Editing a minibinder against a lipocalin-like protein from Thioclava

The starting design is a 63-residue minibinder that lays the edge of a small sheet along a loop of its target, a lipocalin/cytosolic fatty-acid binding domain-containing protein from Thioclava sp. SK-1. Every structure and outcome here is computed, and none has been confirmed by experiment.

Target sequence: MRADDTSISSIVLFSPERFSGDWQVLESATQGCHGAPQHWRWDGTSRFTLSGVDCTGIKPTHLGGVAALTGPGARMMPDTGFGREPIWVLWVDQDYRIAVLGTPSGQFGQIIGRKGIEDRPDLRKAAREILEFNGYFPAAIGH

Starting design: MTLEEQIVRAAENGQAVQVKDDDYARAKAFAAANGIRDLRAYRYPGEVQLHISPKDLDLRRLR

This is the structural model for those sequences.
């Protein structure tokens, strides 16, 4: 769902402690996923436990398993979820309220947010534009 | 990690650095001094996201 000639870049600085917790899917190409819960529980050392709804396929499915924080930076490897695609955080705002997820293959892109993000439409606009900056077409998030 | 260290890591791995507006000129100057040529920037309120090509930085090669 992205241009082959545009590089995709994960963020260098990433705090798994701050990324840990409850997110919701704000924008995804998967129909029926807006507001779907996505939970990342950091274990303190090496892995997130995932739960909620997997919004990376044709339809919403159960999200489970773990994702190892492999690095460098914000690069994770799921053992089960997200179709076992490597997951890269392409952007997160300074307060960890909204994040952009992608894959090096370009198979999907996604915007996730915390409760209260509706007060910050500027950050949601930035998230969409950062996806485009990483080469994603608008259709990658259901536009 | 300092801004400069972040730029080195980003160039090594093809990653992005988030830079405050006040630091953008410094970030660009450091990248240029170290031979980083494939640098793209996206500006949003208060910050710039820099994308750096991994093929452009090896400080041991820039002497």
């Amino acid at each position: 769902m992205r241009a082959d000639d545009t590089s995709i870049s994960s963020i260098v600085l990433f705090s798994p402690e701050r990324f840990s917790g409850d997110w919701q899917v704000l924008e995804s190409a998967t129909q029926g996923c807006h507001g779907a819960p996505q939970h990342w529980r950091w274990d303190g050392t090496s892995r997130f436990t995932l739960s909620g709804v997997d919004c990376t396929g044709i339809k919403p499915t159960h999200l489970g398993g773990v994702a190892a924080l492999t690095g460098p930076g914000a690069r994770m490897m799921p053992d089960t979820g997200f179709g076992r695609e490597p997951i890269w955080v392409l952007w997160v705002d300074q307060d960890y309220r909204i994040a952009v997820l992608g894959t090096p293959s370009g198979q999907f892109g996604q915007i996730i947010g915390r409760k209260g993000i509706e007060d910050r439409p500027d950050l949601r606009k930035a998230a969409r534009e950062i996806l485009e900056f990483n080469g994603y077409f608008p259709a990658a998030i259901g536009h | 990690m300092t801004l400069e260290e972040q730029i080195v890591r980003a160039a090594e791995n093809g990653q992005a650095v988030q830079v405050k507006d006040d630091d953008y000129a410094r970030a660009k100057a450091f990248a240029a001094a170290n031979g980083i040529r494939d640098l793209r920037a996206y500006r949003y309120p208060g910050e710039v996201q820099l994308h750096i090509s991994p093929k452009d930085l090896d400080l041991r090669r820039l002497r």

The binder's first strand pairs with that loop through backbone hydrogen bonds from A16 to the target's S10 and V12. Nearby, its first helix and the adjoining loops cover the target's V12, L13 and P72. Its second and third strands reach across to a target strand around W91 and a target helix carrying E129, I130 and F133.

Each variant is made from the best design so far, called the reference, and compared with it. Edits always name binder residues.

Y44, on the binder's second strand, hydrogen-bonds to the target's W91 and rests against W91, A126 and I130. Which binds more strongly, Y44E or the reference? The prediction favors the reference. Glutamate loses the ring's contacts and sits near the target's D93, so lost packing and repulsion between like charges probably both contribute.

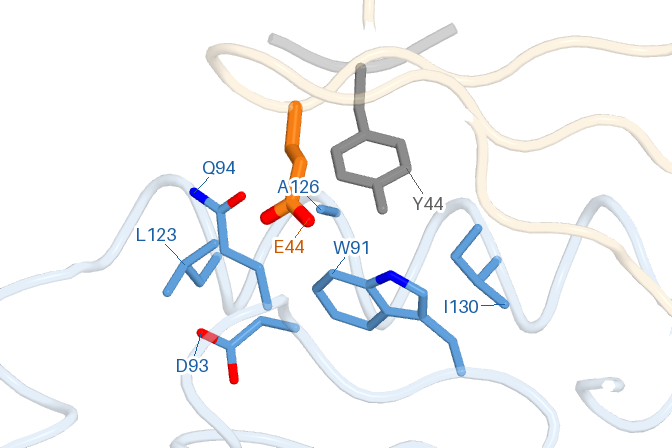
Y44E, with the old side chain in gray, the new one in orange and target residues including W91, D93, A126 and I130 in blue. Each close-up shows one of several predicted models, with close polar atoms joined by dashes; the discussion ignores those that don't recur across predictions.

The binder's M1 lies against the target's L13, and its Q18, on the first strand, hydrogen-bonds to the target's backbone at V92. What should we expect from M1E/Q18I? Much weaker predicted binding. The variant cannot be placed reliably on the target, leaving no new contacts to inspect. Isoleucine cannot make glutamine's side-chain hydrogen bond, a plausible cause, though this pair does not separate the edits.

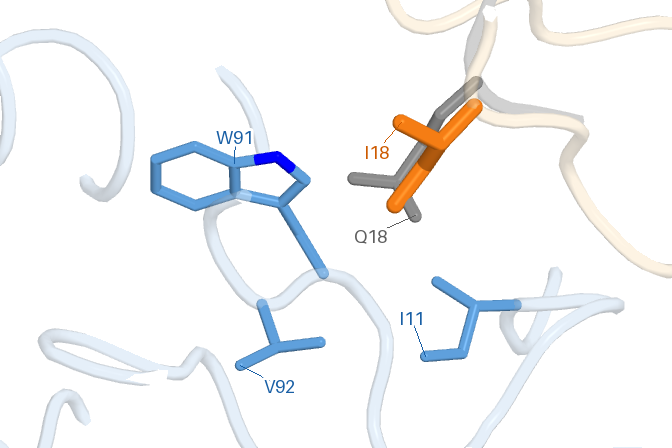
Q18I beside the target's I11, W91 and V92.

Q15, in the loop after the binder's first helix, nestles among the target's S10, V12 and P72, with hydrogen bonds to S10 and the backbone of I11 and P72. Does Q15R raise binding? No, predicted binding falls sharply, and no dependable bound arrangement emerges. Arginine may be too long for this niche, and its charge may sit badly near the target's R75.

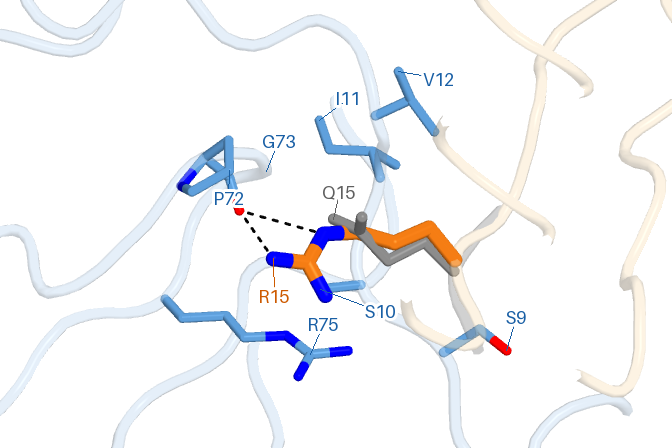
Q15R among the target's S10, I11, V12, P72 and R75.

R9, on the binder's first helix, leans on the target's V12. Should R9E go forward into affinity maturation? Yes, it is predicted to boost binding, and it becomes the reference. Glutamate only grazes the target's V12, P72 and G73, and the binder's Q15 loses its hydrogen bonds, so the contacts do not explain the gain. One possibility is that a shorter, negative side chain suits a surface near the target's R75.

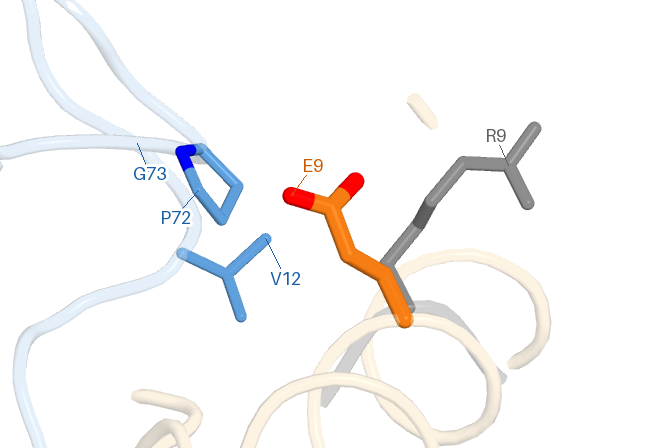
R9E beside the target's V12, P72 and G73.

The binder's A41, on the second strand, just brushes the target's F133, while its H51, on the third, now rests on the target's W91. Which is stronger, A41L/H51N or the reference? The variant is predicted to be stronger, and both edits are carried forward. L41 still makes only glancing contact, whereas N51 settles against the target's S9 and F133 and hydrogen-bonds to N134. That small polar fit is an appealing explanation, but neither edit is tested alone.

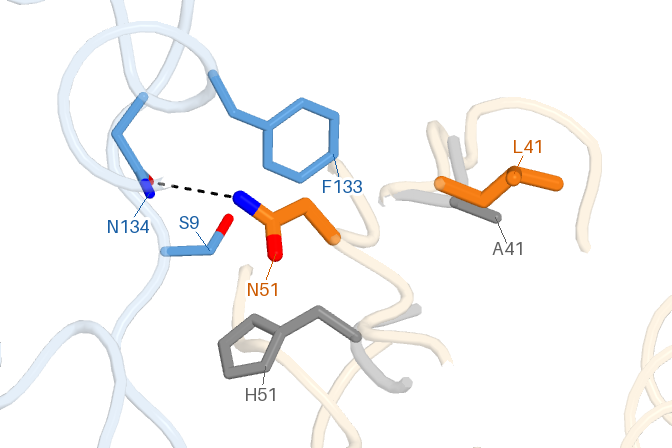
A41L/H51N near the target's S9, F133 and N134, with the old binder laid onto the new pose.

A10, on the binder's first helix, scarcely reaches the target's V12. What is the expected outcome of A10L? Probably weaker binding, so A10 stays. Leucine makes no more of V12 than alanine does, while contacts elsewhere shuffle, with the binder's Q18 coming off the target's I11. The added bulk may nudge the helix without adding useful interface.

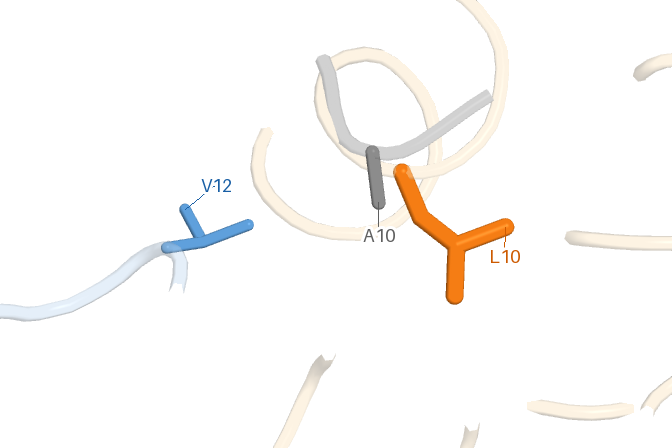
A10L beside the target's V12.

V17, on the binder's first strand, also has only marginal contact with the target's V12. Does V17L raise binding? It does not; modelled binding drops steeply. Leucine does press against V12, but the binder's Q6 loses its own packing there, and its N51 leaves the target's S9. A larger residue in the pairing strand seems to win a local contact at the expense of the wider fit.

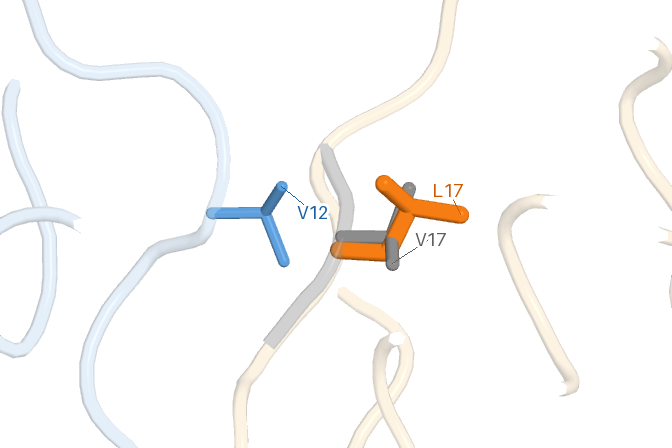
V17L next to the target's V12.

E47, on the binder's third strand, lies against the target's Q94 and hydrogen-bonds to it. Should E47Q go forward? It is optional: predicted binding is about the same, and the reference keeps E47. Glutamine only skims Q94, which suggests that neither the hydrogen bond nor the negative charge is worth much here.

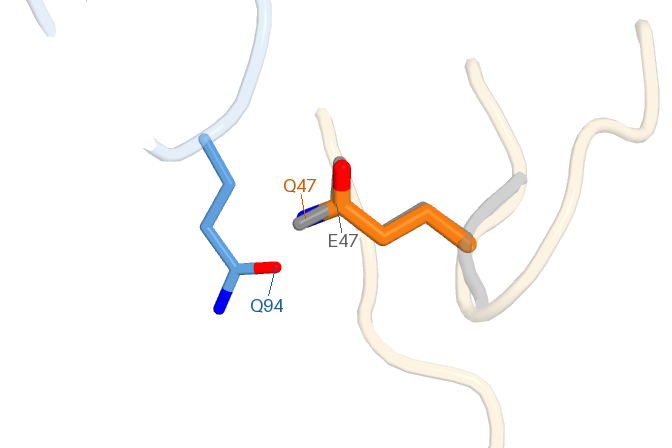
E47Q beside the target's Q94.

I52, further along the binder's third strand, lightly touches the target's S9. How does I52V rank against the reference? The reference is predicted to bind more strongly. Valine has no consistent contact with the target, and the backbone of the binder's G14 switches its hydrogen bond from the target's R75 to S9. Isoleucine may help support the binder's fold, though the contacts do not settle this.

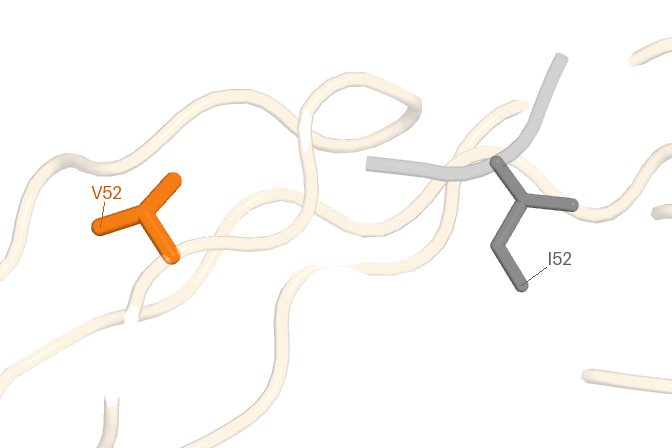
I52V, with the old binder laid onto the new pose and no target residue close enough to draw.

The binder's A16 pairs with the target's backbone at S10 and V12, and tucks against the target's S9 and I11. What is A16I likely to do? It greatly weakens predicted binding. The backbone pairing survives, but packing against I11 goes, as do the hydrogen bonds from the binder's Q49 and N51 to the target's L90 and N134. A branched side chain probably props the sheet away from the target.

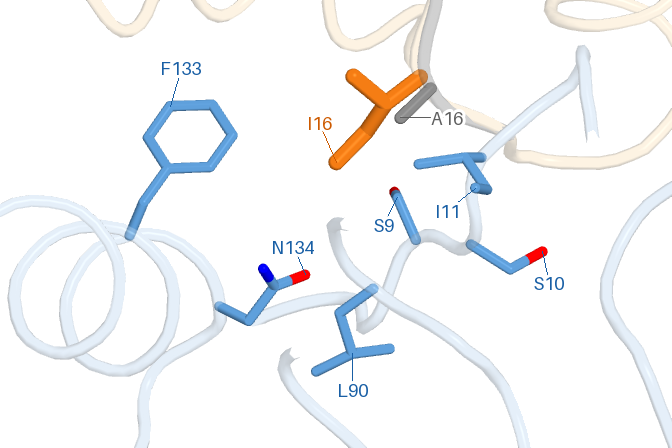
A16I among the target's S9, S10, I11, L90, F133 and N134.

Back on the first helix, the binder's E9 sits at the fringe of the target's V12, P72 and G73. Does E9W raise binding? No, it is predicted to lower it greatly. Tryptophan lies against V12 and P72, and hydrogen bonds from the binder's G14 and Q15 rearrange. Arginine and tryptophan both press on V12 and both trail glutamate, so bulk here, or the absence of negative charge, may be unfavorable.

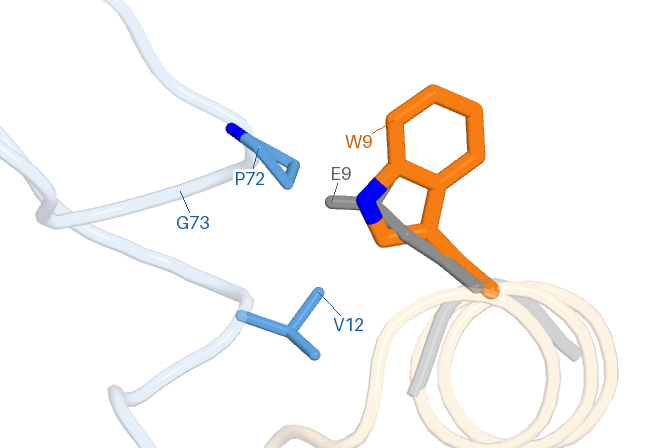
E9W beside the target's V12, P72 and G73.

The binder's A16 fits against the target's S9 and I11, while its P45, in a loop, grazes the target's Q94 and D122. Should A16F/P45A go forward? No, it is predicted to undermine binding severely. No trustworthy placement on the target remains. Crowding by phenylalanine would agree with A16I, although losing proline could also loosen the turn between strands.

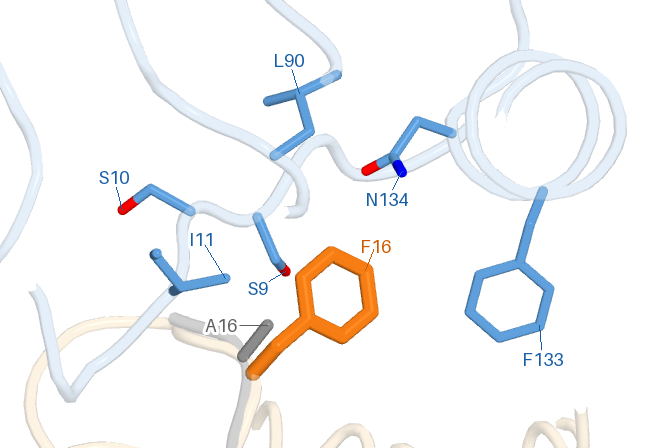
A16F among the target's S9, I11, L90 and F133.

The binder's Q18 rests on the target's I11 and hydrogen-bonds to the backbone of V92. Which is stronger, Q18R or the reference? The reference, by a wide predicted margin. The variant's position is too uncertain to read contacts from. Arginine can donate hydrogen bonds too, so the site probably depends on the length and neutral amide of glutamine.

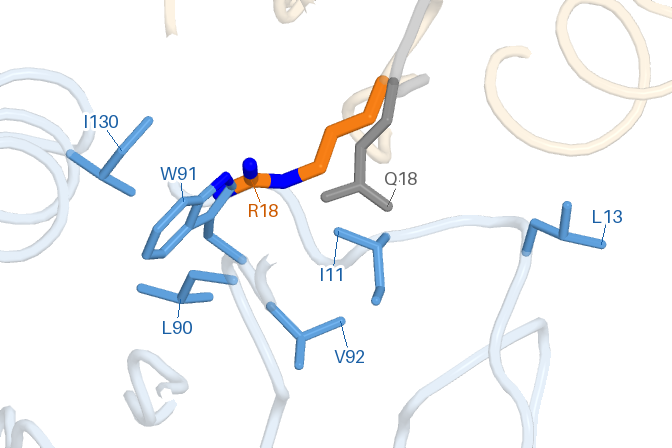
Q18R near the target's I11, L13, W91 and V92, with the variant laid onto the earlier design's pose.

The binder's E47 still touches and hydrogen-bonds to the target's Q94. What is the expected outcome of E47Y? Probably improved binding, and this variant becomes the reference. Tyrosine lies against Q94 without the hydrogen bond. Elsewhere, the binder's M1 gains contact with the target's V12, and its Y44 loses the hydrogen bond to the target's W91. Since glutamine made little difference, the benefit likely comes from the broad ring more than from removing a charge.

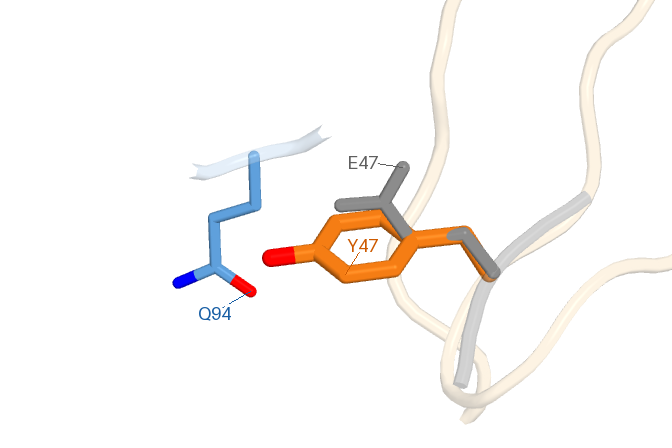
E47Y beside the target's Q94.

The binder's Y47 now covers the target's Q94, and its Q18 still engages the target's I11 and V92. Does Q18I/Y47E raise binding? No, computed binding is far weaker, with no reliable bound structure. Y47E merely restores the previous reference, which did sit on the target, so Q18I is the likely reason the placement fails. A branched hydrocarbon apparently cannot stand in for the amide that meets the target's backbone.

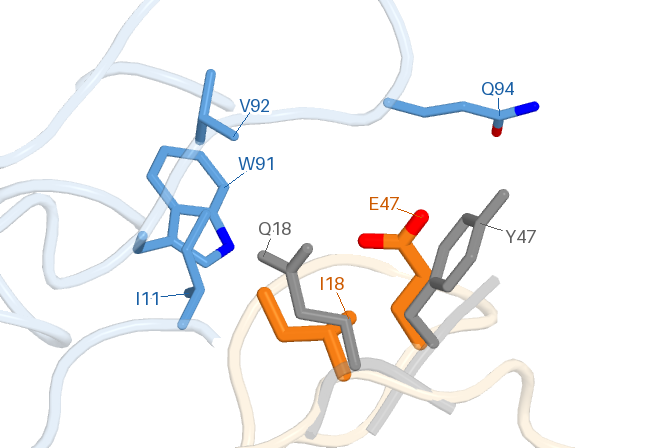
Q18I/Y47E near the target's I11, W91, V92 and Q94, with the variant laid onto the earlier design's pose.

On the binder's third strand, Q49 hydrogen-bonds to the target's backbone at L90, and N51 contacts the target's S9, F133 and N134. Does Q49D/N51L belong in the next round? No, predicted binding suffers badly. Aspartate only brushes the target's W91 and I130, leucine keeps just F133, and the hydrogen bonds to L90 and N134 vanish. Aspartate is shorter than glutamine and leucine has no polar group, so either edit could account for the loss.

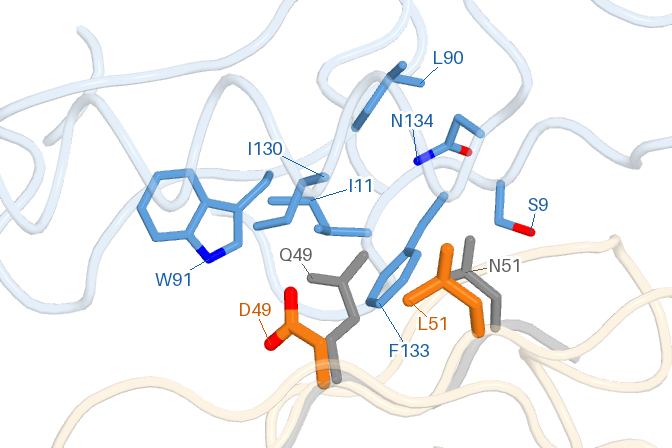
Q49D/N51L among the target's S9, L90, W91, I130, F133 and N134.

R40, on the binder's second strand, lies along the target's F133 and hydrogen-bonds to its backbone. How does R40I compare with the reference? The reference is predicted to hold more tightly. Isoleucine keeps the packing but loses the hydrogen bond, suggesting that arginine's polar tip adds something that hydrophobic contact alone does not.

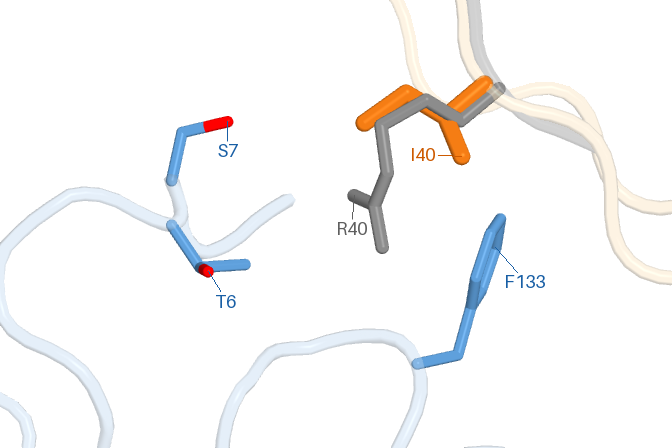
R40I beside the target's T6, S7 and F133.

Y42, on the same binder strand, spans the target's A126, E129, I130 and F133 and hydrogen-bonds to E129. What should we expect from Y42D? A large loss of predicted binding. Aspartate makes no lasting contact with the target, and contacts as distant as those of the binder's M1 slip. It is probably too short to cover the helix, and its charge may be unwelcome near E129.

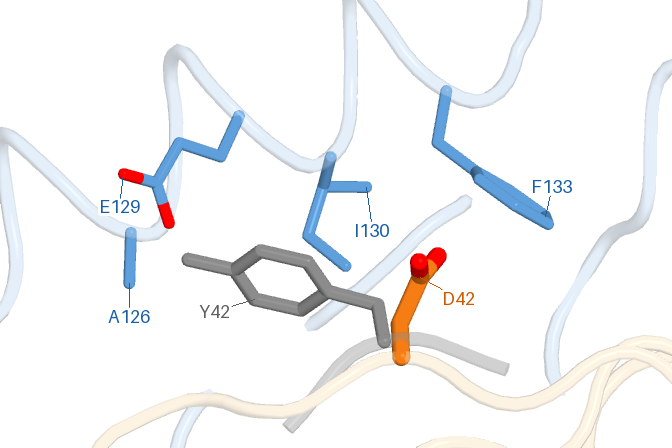
Y42D facing the target's A126, E129, I130 and F133.

The best design overall carries R9E/A41L/E47Y/H51N. It is predicted to bind far better than the starting design, and its interface is modelled with confidence.

Final design: MTLEEQIVEAAENGQAVQVKDDDYARAKAFAAANGIRDLRLYRYPGYVQLNISPKDLDLRRLR

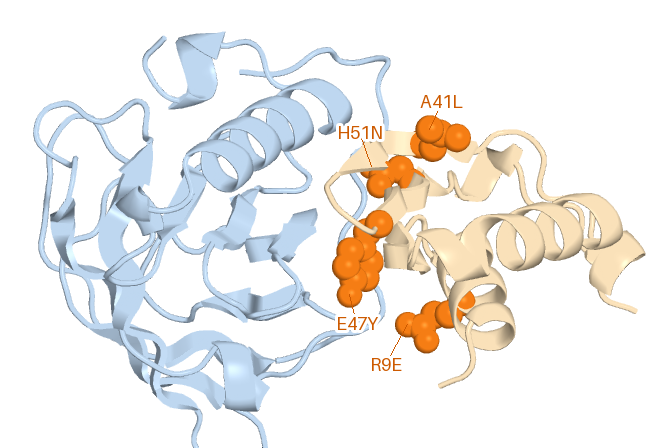
The final complex, with the target in pale blue, the binder in pale orange and the side chains that differ from the start as orange spheres.

The predictions favor a binder whose first strand pairs closely with the target's loop from S10 to V12. That means a small alanine at binder position 16, valine in preference to leucine at 17, and glutamines at 15 and 18. They also favor polar side chains that reach their partners: the binder's Q18, Q49 and R40 meet the target's backbone at V92, L90 and F133, respectively, and its N51, which arrived together with L41, meets the target's N134.

Around those contacts, tyrosines are favored at binder positions 42, 44 and 47, covering the target's helix, W91 and Q94. Glutamate is the best residue tried at binder position 9, and isoleucine is preferred to valine at 52. The predictions argue against acidic replacements for the rings at 42 and 44, against giving up the hydrogen bonds to the target's backbone, and against extra bulk at 9, 10, 16 and 17, even where it makes a new contact.